The target is a halobacterial output domain-containing protein from Halorubrum.

Target sequence: MIDEPNRTGNDDGSGTAGVVHSRYDWSETTPVEAVIEVVAVAVDREPTTLDSLSESIDTDALNEVFRSNDSGTVHEGTSVSFVFADRHVSVHASGDVFVSPVPSDE

Starting binder: PPKKAEVKDEDGNNLIGVFYKDDDGNLAVIFYDEDDDDDKPVSVLYKKDGELTTYEGEDAEAAAAEVEAELA

The predicted pose of the binder on its target:
Amino acid sequence: MIDEPNRTGNDDGSGTAGVVHSRYDWSETTPVEAVIEVVAVAVDREPTTLDSLSESIDTDALNEVFRSNDSGTVHEGTSVSFVFADRHVSVHASGDVFVSPVPSDE
Amino acid sequence: PPKKAEVKDEDGNNLIGVFYKDDDGNLAVIFYDEDDDDDKPVSVLYKKDGELTTYEGEDAEAAAAEVEAELA
């Protein structure tokens, strides 16, 4: 099934400049799992070929940030952003994960 | 060296989360207000001995000091 690029149902690997978005349910999927999956799509690689996410952010702590919603620091409008695999990653308490290119200043 | 992430809270405040972990499974995130010049922690998420606690306000400063002494 071949669609127009950039969200008219486009191809799978080269959409809008490498920007990839997916939405997850944090009660069913951990933020760490979601990040790895979305980044793998964004860079068009198998997840096993990516650098370790733990070198960019503490993975257990990332998951705990979004698990502590009842009395924690993180609320529904909260997002956490960092760089991983040479991409900007944004994880939202809403379940949204965005992966985009890091601006380069050569 | 601790890992860092940008955090935006529900009120639109820009925070920096500094992430700590040791080999015993203890972990913490110290949240600082990116726009505040006093560099005092806003809150601390701390999982110690399997118990997760959140420290806010004045308690956050003491918790952050403990995290830096224990996990840094």
């Amino acid at each position: 099934m071949i669609d127009e690029p950039n969200r008219t149902g486009n191809d799978d690997g080269s959409g809008t400049a490498g920007v990839v978005h997916s939405r997850y349910d944090w009660s069913e999927t951990t933020p760490v799992e979601a990040v790895i999956e979305v980044v793998a799509v964004a860079v068009d690689r198998e997840p096993t070929t990516l650098d370790s996410l733990s070198e960019s952010i503490d993975t257990d702590a990332l998951n705990e940030v979004f698990r502590s919603n009842d009395s924690g620091t993180v609320h529904e409008g909260t997002s956490v952003s960092f760089v991983f695999a040479d991409r900007h990653v944004s994880v939202h308490a809403s379940g949204d994960v965005f992966v985009s290119p890091v601006p380069s200043d050569e | 060296p601790p890992k860092k992430a940008e955090v935006k809270d529900e009120d639109g405040n820009n925070l920096i989360g500094v992430f700590y972990k040791d080999d015993d499974g203890n972990l913490a995130v110290i949240f600082y207000d990116e726009d505040d010049d006093d560099d005092k922690p806003v809150s601390v998420l701390y999982k110690k001995d399997g118990e997760l606690t959140t420290y806010e306000g004045e308690d956050a400063e003491a918790a952050a000091a403990e995290v830096e002494a224990e996990l840094a």

All structures and binding outcomes here are computed predictions, not measurements.

## Round 1: A5L

Think of A5L as a large downgrade to predicted binding. Ala5, on the binder's first strand, lies just within reach of target Ile57, Val80, Ser81 and Phe82. With leucine there, the binder can no longer be placed reliably on the target. The likely reason is a space that fits a methyl group but not a bulky branched side chain. The starting design remains the current lead.

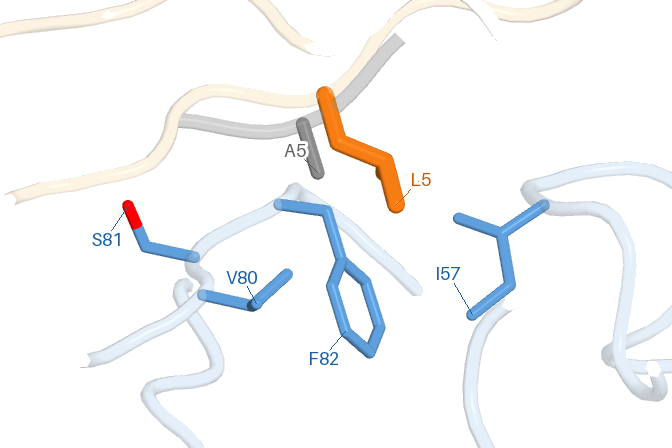
A5L, with the old side chain in gray, the new one in orange, and target Ile57, Val80, Ser81 and Phe82 in blue. Here and below, any dashes link polar atoms that lie close in one sampled model; a bond that most other predictions lack is treated as absent in the text.

## Round 2: E10D

E10D probably makes no difference to modelled binding. The binder's loop residue Glu10 rests against target His75 and Gly77. The shorter aspartate keeps the charge and the His75 contact, and hydrogen-bonds to the Gly77 backbone. The exchange looks even, and Glu10 stays.

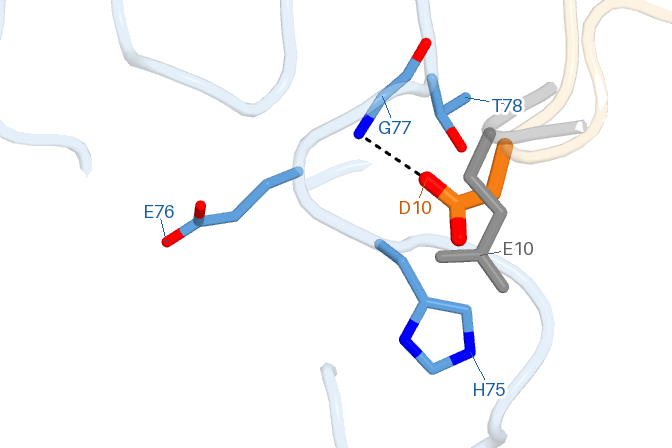
E10D beside target His75, Glu76, Gly77 and Thr78.

## Round 3: F19L

Upon F19L, the complex is predicted to form far less readily. Phe19, on the binder's second strand, sits against target Ile57, Asp58 and Ala61, whereas the leucine variant has no dependable bound arrangement. Leucine is hydrophobic too, so the ring's size and flat face seem to matter. Phe19 is retained.

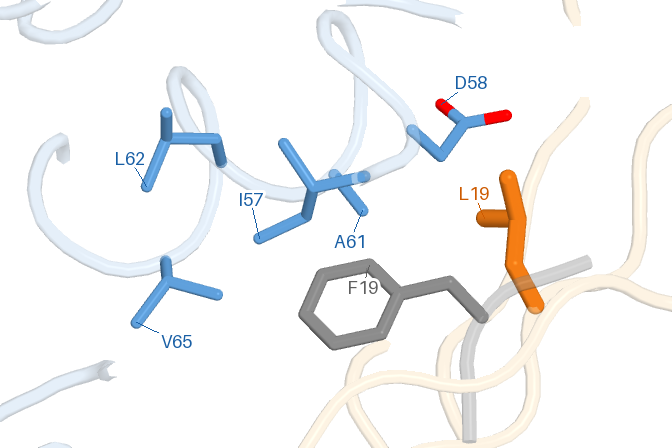
F19L with target Ile57, Asp58, Ala61, Leu62 and Val65.

## Round 4: T54L

The computed effect of T54L on binding is neutral. Thr54, on the binder's fifth strand, only grazes target Ser71, Gly72 and Thr73. Leucine settles against Gly72, while binder Lys47 comes near the similarly positive target Arg67. Closer contact with a glycine apparently brings little net benefit, and the mutation is dropped.

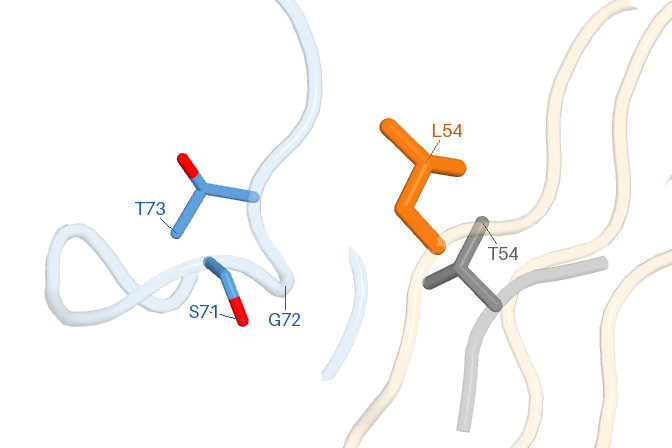
T54L near target Ser71, Gly72 and Thr73.

## Round 5: F31V

Think of F31V as a downgrade to predicted binding. Phe31 reaches from the binder's third strand to target Thr73, but valine makes no lasting contact with the target. Although valine suits strands, it is presumably too short to span this gap. The current lead keeps Phe31.

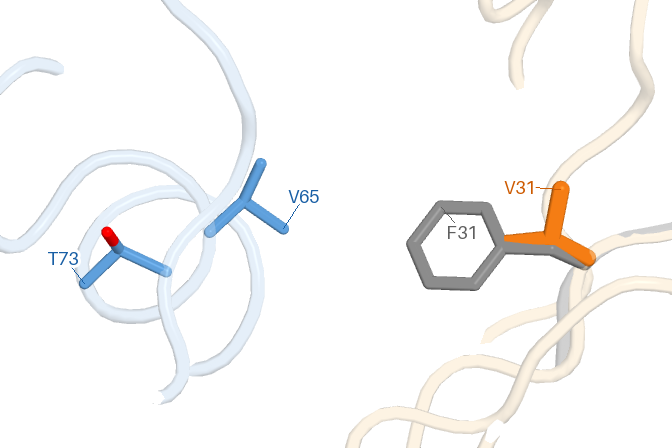
F31V with target Val65 and Thr73.

## Round 6: L52P

L52P is expected to improve binding. Leu52, on the binder's fifth strand, brushes target Glu64 and Ser68, while proline nestles against target Ser71. Elsewhere, binder Val7 loses contact with target Val80, and binder Lys47 approaches target Arg67.

Neither of those shifts looks helpful, so the contacts explain the gain only in part. Proline restricts the backbone and may hold this region in a shape that suits the target. The L52P design becomes the current lead.

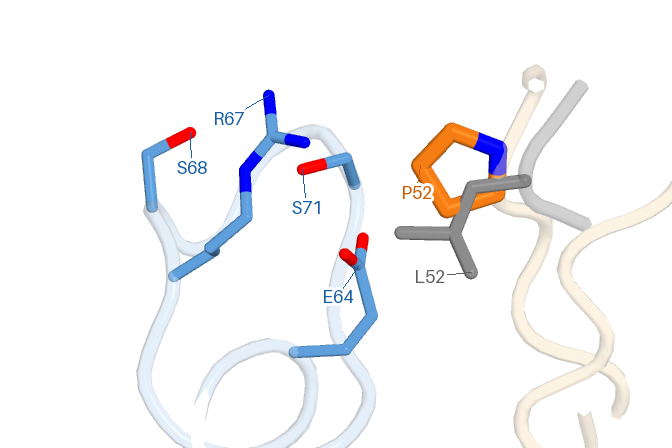
L52P among target Glu64, Arg67, Ser68 and Ser71.

## Round 7: E10D

Upon E10D, now alongside Pro52, the complex is predicted to form about as readily. In the current lead, Glu10 touches only target His75, and aspartate adds contact with target Gly77. Either acid seems to serve in this loop, as in round 2, and Glu10 is kept.

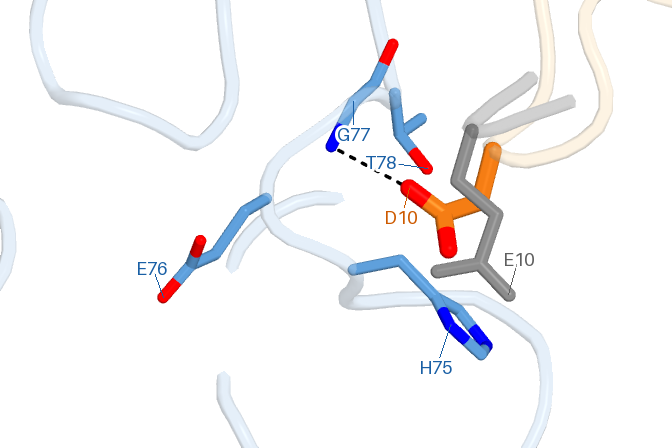
E10D next to the target loop from His75 to Thr78.

## Round 8: T53N

The modelled effect of T53N on binding is neutral. Neither threonine nor asparagine at this position on the binder's fifth strand engages the target consistently, which probably explains why swapping these small polar residues changes little. Thr53 stays.

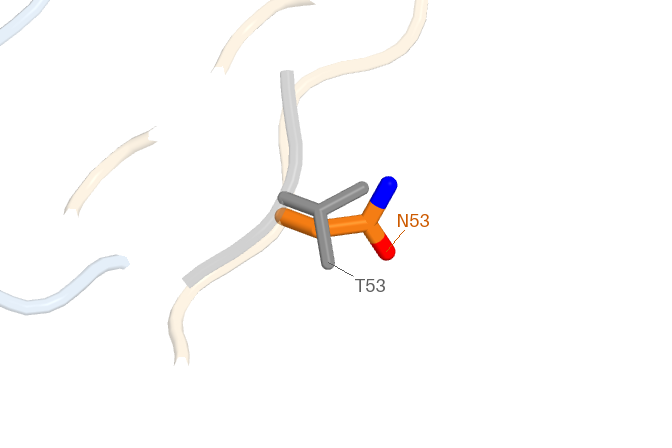
T53N, with no target residue close enough to be drawn.

## Round 9: L45A

Think of L45A as a major downgrade to predicted binding. Leu45, on the binder's fourth strand, presses against Glu64 and Val65 in a target helix. Alanine gives up these contacts and touches target Thr73 instead. Trimming the side chain probably removes hydrophobic cover from the helix that the new contact cannot replace, and Leu45 is retained.

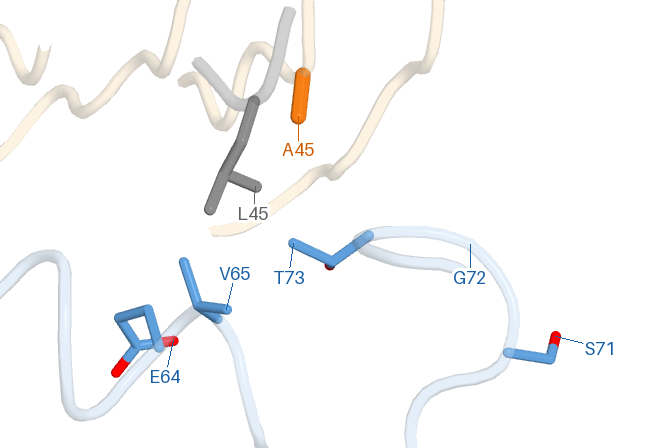
L45A with target Glu64, Val65, Ser71, Gly72 and Thr73.

## Round 10: K8Q

K8Q probably leaves computed binding unchanged. Lys8, on the binder's first strand, pairs with target Ser79 through backbone hydrogen bonding, and glutamine does the same. Strand pairing uses main-chain atoms, which would explain the indifference to this swap. Lys8 stays.

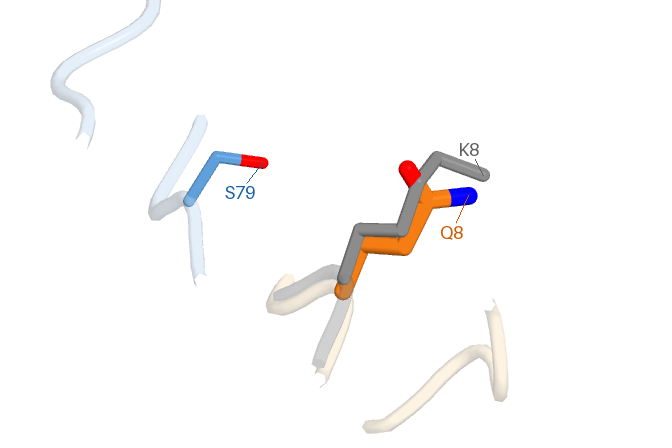
K8Q opposite target Ser79.

## Round 11: L27D

Upon L27D, the complex is predicted to form less readily. Leu27, on the binder's third strand, lies across target Asp60, Ala61 and Glu64. Aspartate loses this packing and puts a negative charge near target Asp58, although binder Val7 regains contact with target Val80.

Lost packing and charge repulsion may both contribute. Notice that even an acidic patch offers carbon surface for a leucine to cover. Leu27 is kept.

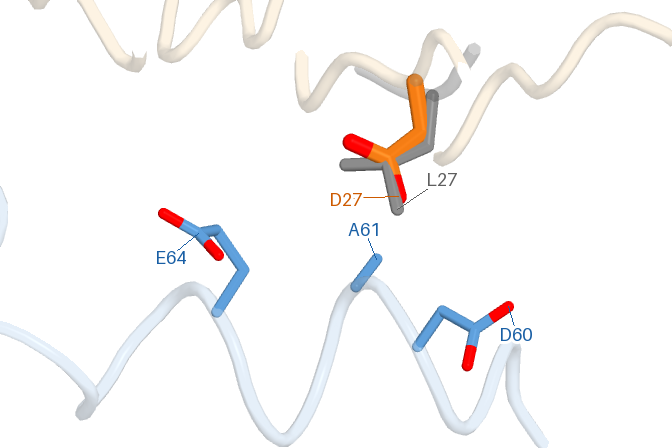
L27D with target Asp60, Ala61 and Glu64.

## Round 12: E6S

The predicted effect of E6S on binding is neutral. Binder Glu6 hydrogen-bonds to target Ser81, backbone to backbone, and serine preserves that link. As at binder position 8, the main chain appears to do the work. The current lead is unchanged.

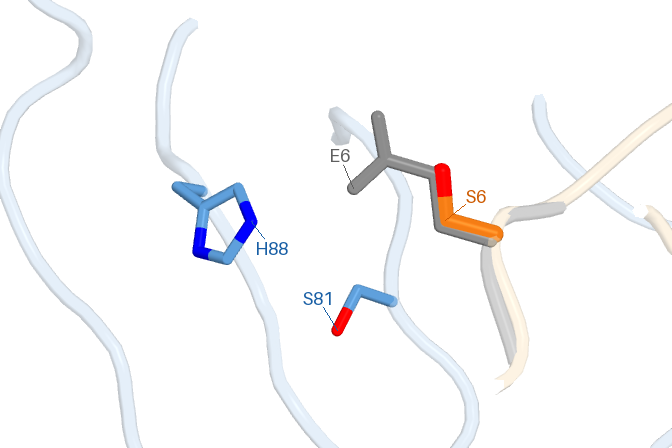
E6S near target Ser81 and His88.

## Round 13: K21R

Think of K21R as a neutral mutation for modelled binding. In the current lead, Lys21 on the second strand leans on target Asp58. Arginine keeps that contact and adds a salt bridge to the same residue. A salt bridge must repay the cost of stripping water from its charges, and this one may only break even. The mutation is not adopted.

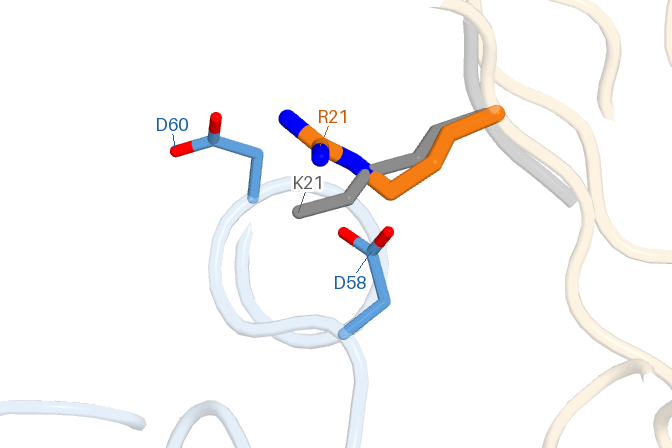
K21R beside target Asp58 and Asp60.

## Round 14: K8E

K8E is expected to make no difference to binding. Reversing the charge leaves the backbone hydrogen bond to target Ser79 intact. Positive, neutral and negative side chains fare alike here, strengthening the inference that this binder position contributes through its main chain. Lys8 stays.

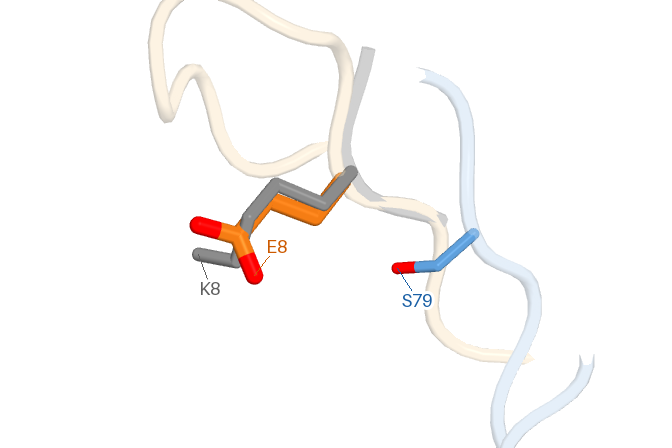
K8E opposite target Ser79.

## Round 15: K21E

Upon K21E, the complex is predicted to form more readily. Like lysine, glutamate rests against target Asp58, but it brings a negative charge close to both Asp58 and Asp60, which would ordinarily be unfavorable. Meanwhile, binder Lys3 gains a salt bridge to target Asp58.

One reading is that removing the positive charge at position 21 frees Asp58 to pair with Lys3. Since Arg21 also bridges to Asp58 without benefit, the location of the bridge would have to matter, and the contacts do not settle this. K21E joins L52P in the current lead.

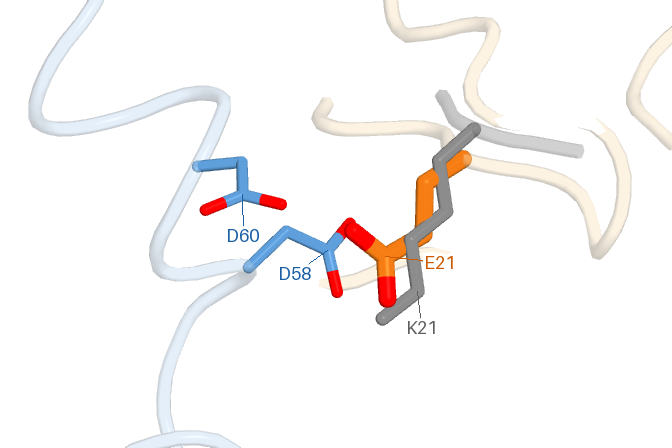
K21E beside target Asp58 and Asp60.

## Round 16: Y20E

The computed effect of Y20E on binding is strongly detrimental. Tyr20, on the binder's second strand, only skims target Asp58, and glutamate has no persistent target contact. However, Asp58 loses both its salt bridge with binder Lys3 and its packing with binder Glu21, while binder Thr54 gains contact with target Thr73.

The tyrosine may support the binder's own structure and so position its neighbors; more negative charge near an acidic patch could also hurt. Tyr20 is retained.

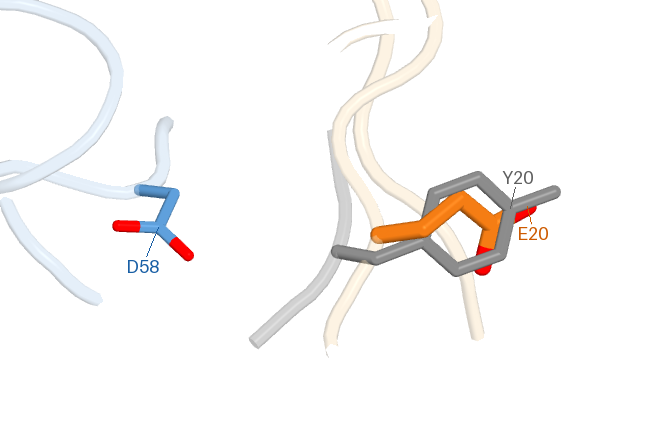
Y20E with target Asp58.

## Round 17: L27F

Think of L27F as a downgrade to predicted binding. Phenylalanine covers target Asp60, Ala61 and Glu64 just as leucine does. Yet the salt bridges from binder Lys3 to target Asp58 and from binder Lys47 to target Glu64 disappear, and binder Glu21 is no longer close to target Asp60.

The larger ring may nudge the surfaces out of alignment. Together with L27D, this suggests a need for a nonpolar side chain of moderate size. Leu27 stays.

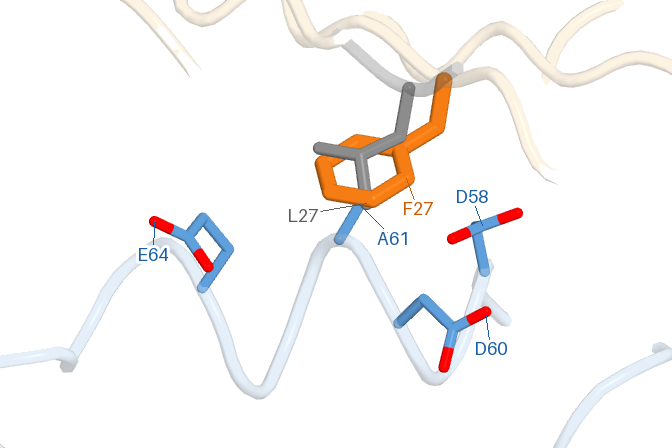
L27F with target Asp58, Asp60, Ala61 and Glu64.

## What the target wants

The best design overall is L52P+K21E. It is predicted to bind far better than the starting binder, and its interface is modelled with confidence.

Final binder: PPKKAEVKDEDGNNLIGVFYEDDDGNLAVIFYDEDDDDDKPVSVLYKKDGEPTTYEGEDAEAAAAEVEAELA

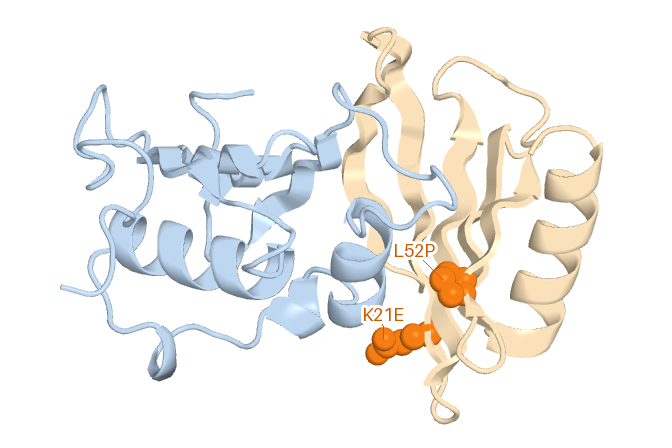
The whole final complex, with the target in pale blue, the binder in pale orange and the L52P+K21E side chains as orange spheres.

The predictions favor a binder whose first strand pairs with target Ser81 and Ser79 through the backbone at positions 6 and 8, where the side chains can vary. They also favor closely fitted nonpolar residues on the binder: small Ala5, aromatic Phe19 against target Ile57, Asp58 and Ala61, and Leu27 and Leu45 on the target helix spanning Asp60 to Val65. Binder Tyr20 and Phe31 are preferred to the replacements tried, although neither is a main contact in the final complex.

Around this core, the predictions favor binder Pro52 and Glu21, with binder Lys3 and Lys47 forming salt bridges to target Asp58 and Glu64, respectively. Binder position 10 accepts either acid beside target His75, and positions 53 and 54 tolerate the swaps tried.

They disfavor added bulk at binder positions 5 and 27, smaller side chains at 19, 31 and 45, and acidic residues at 20 and 27.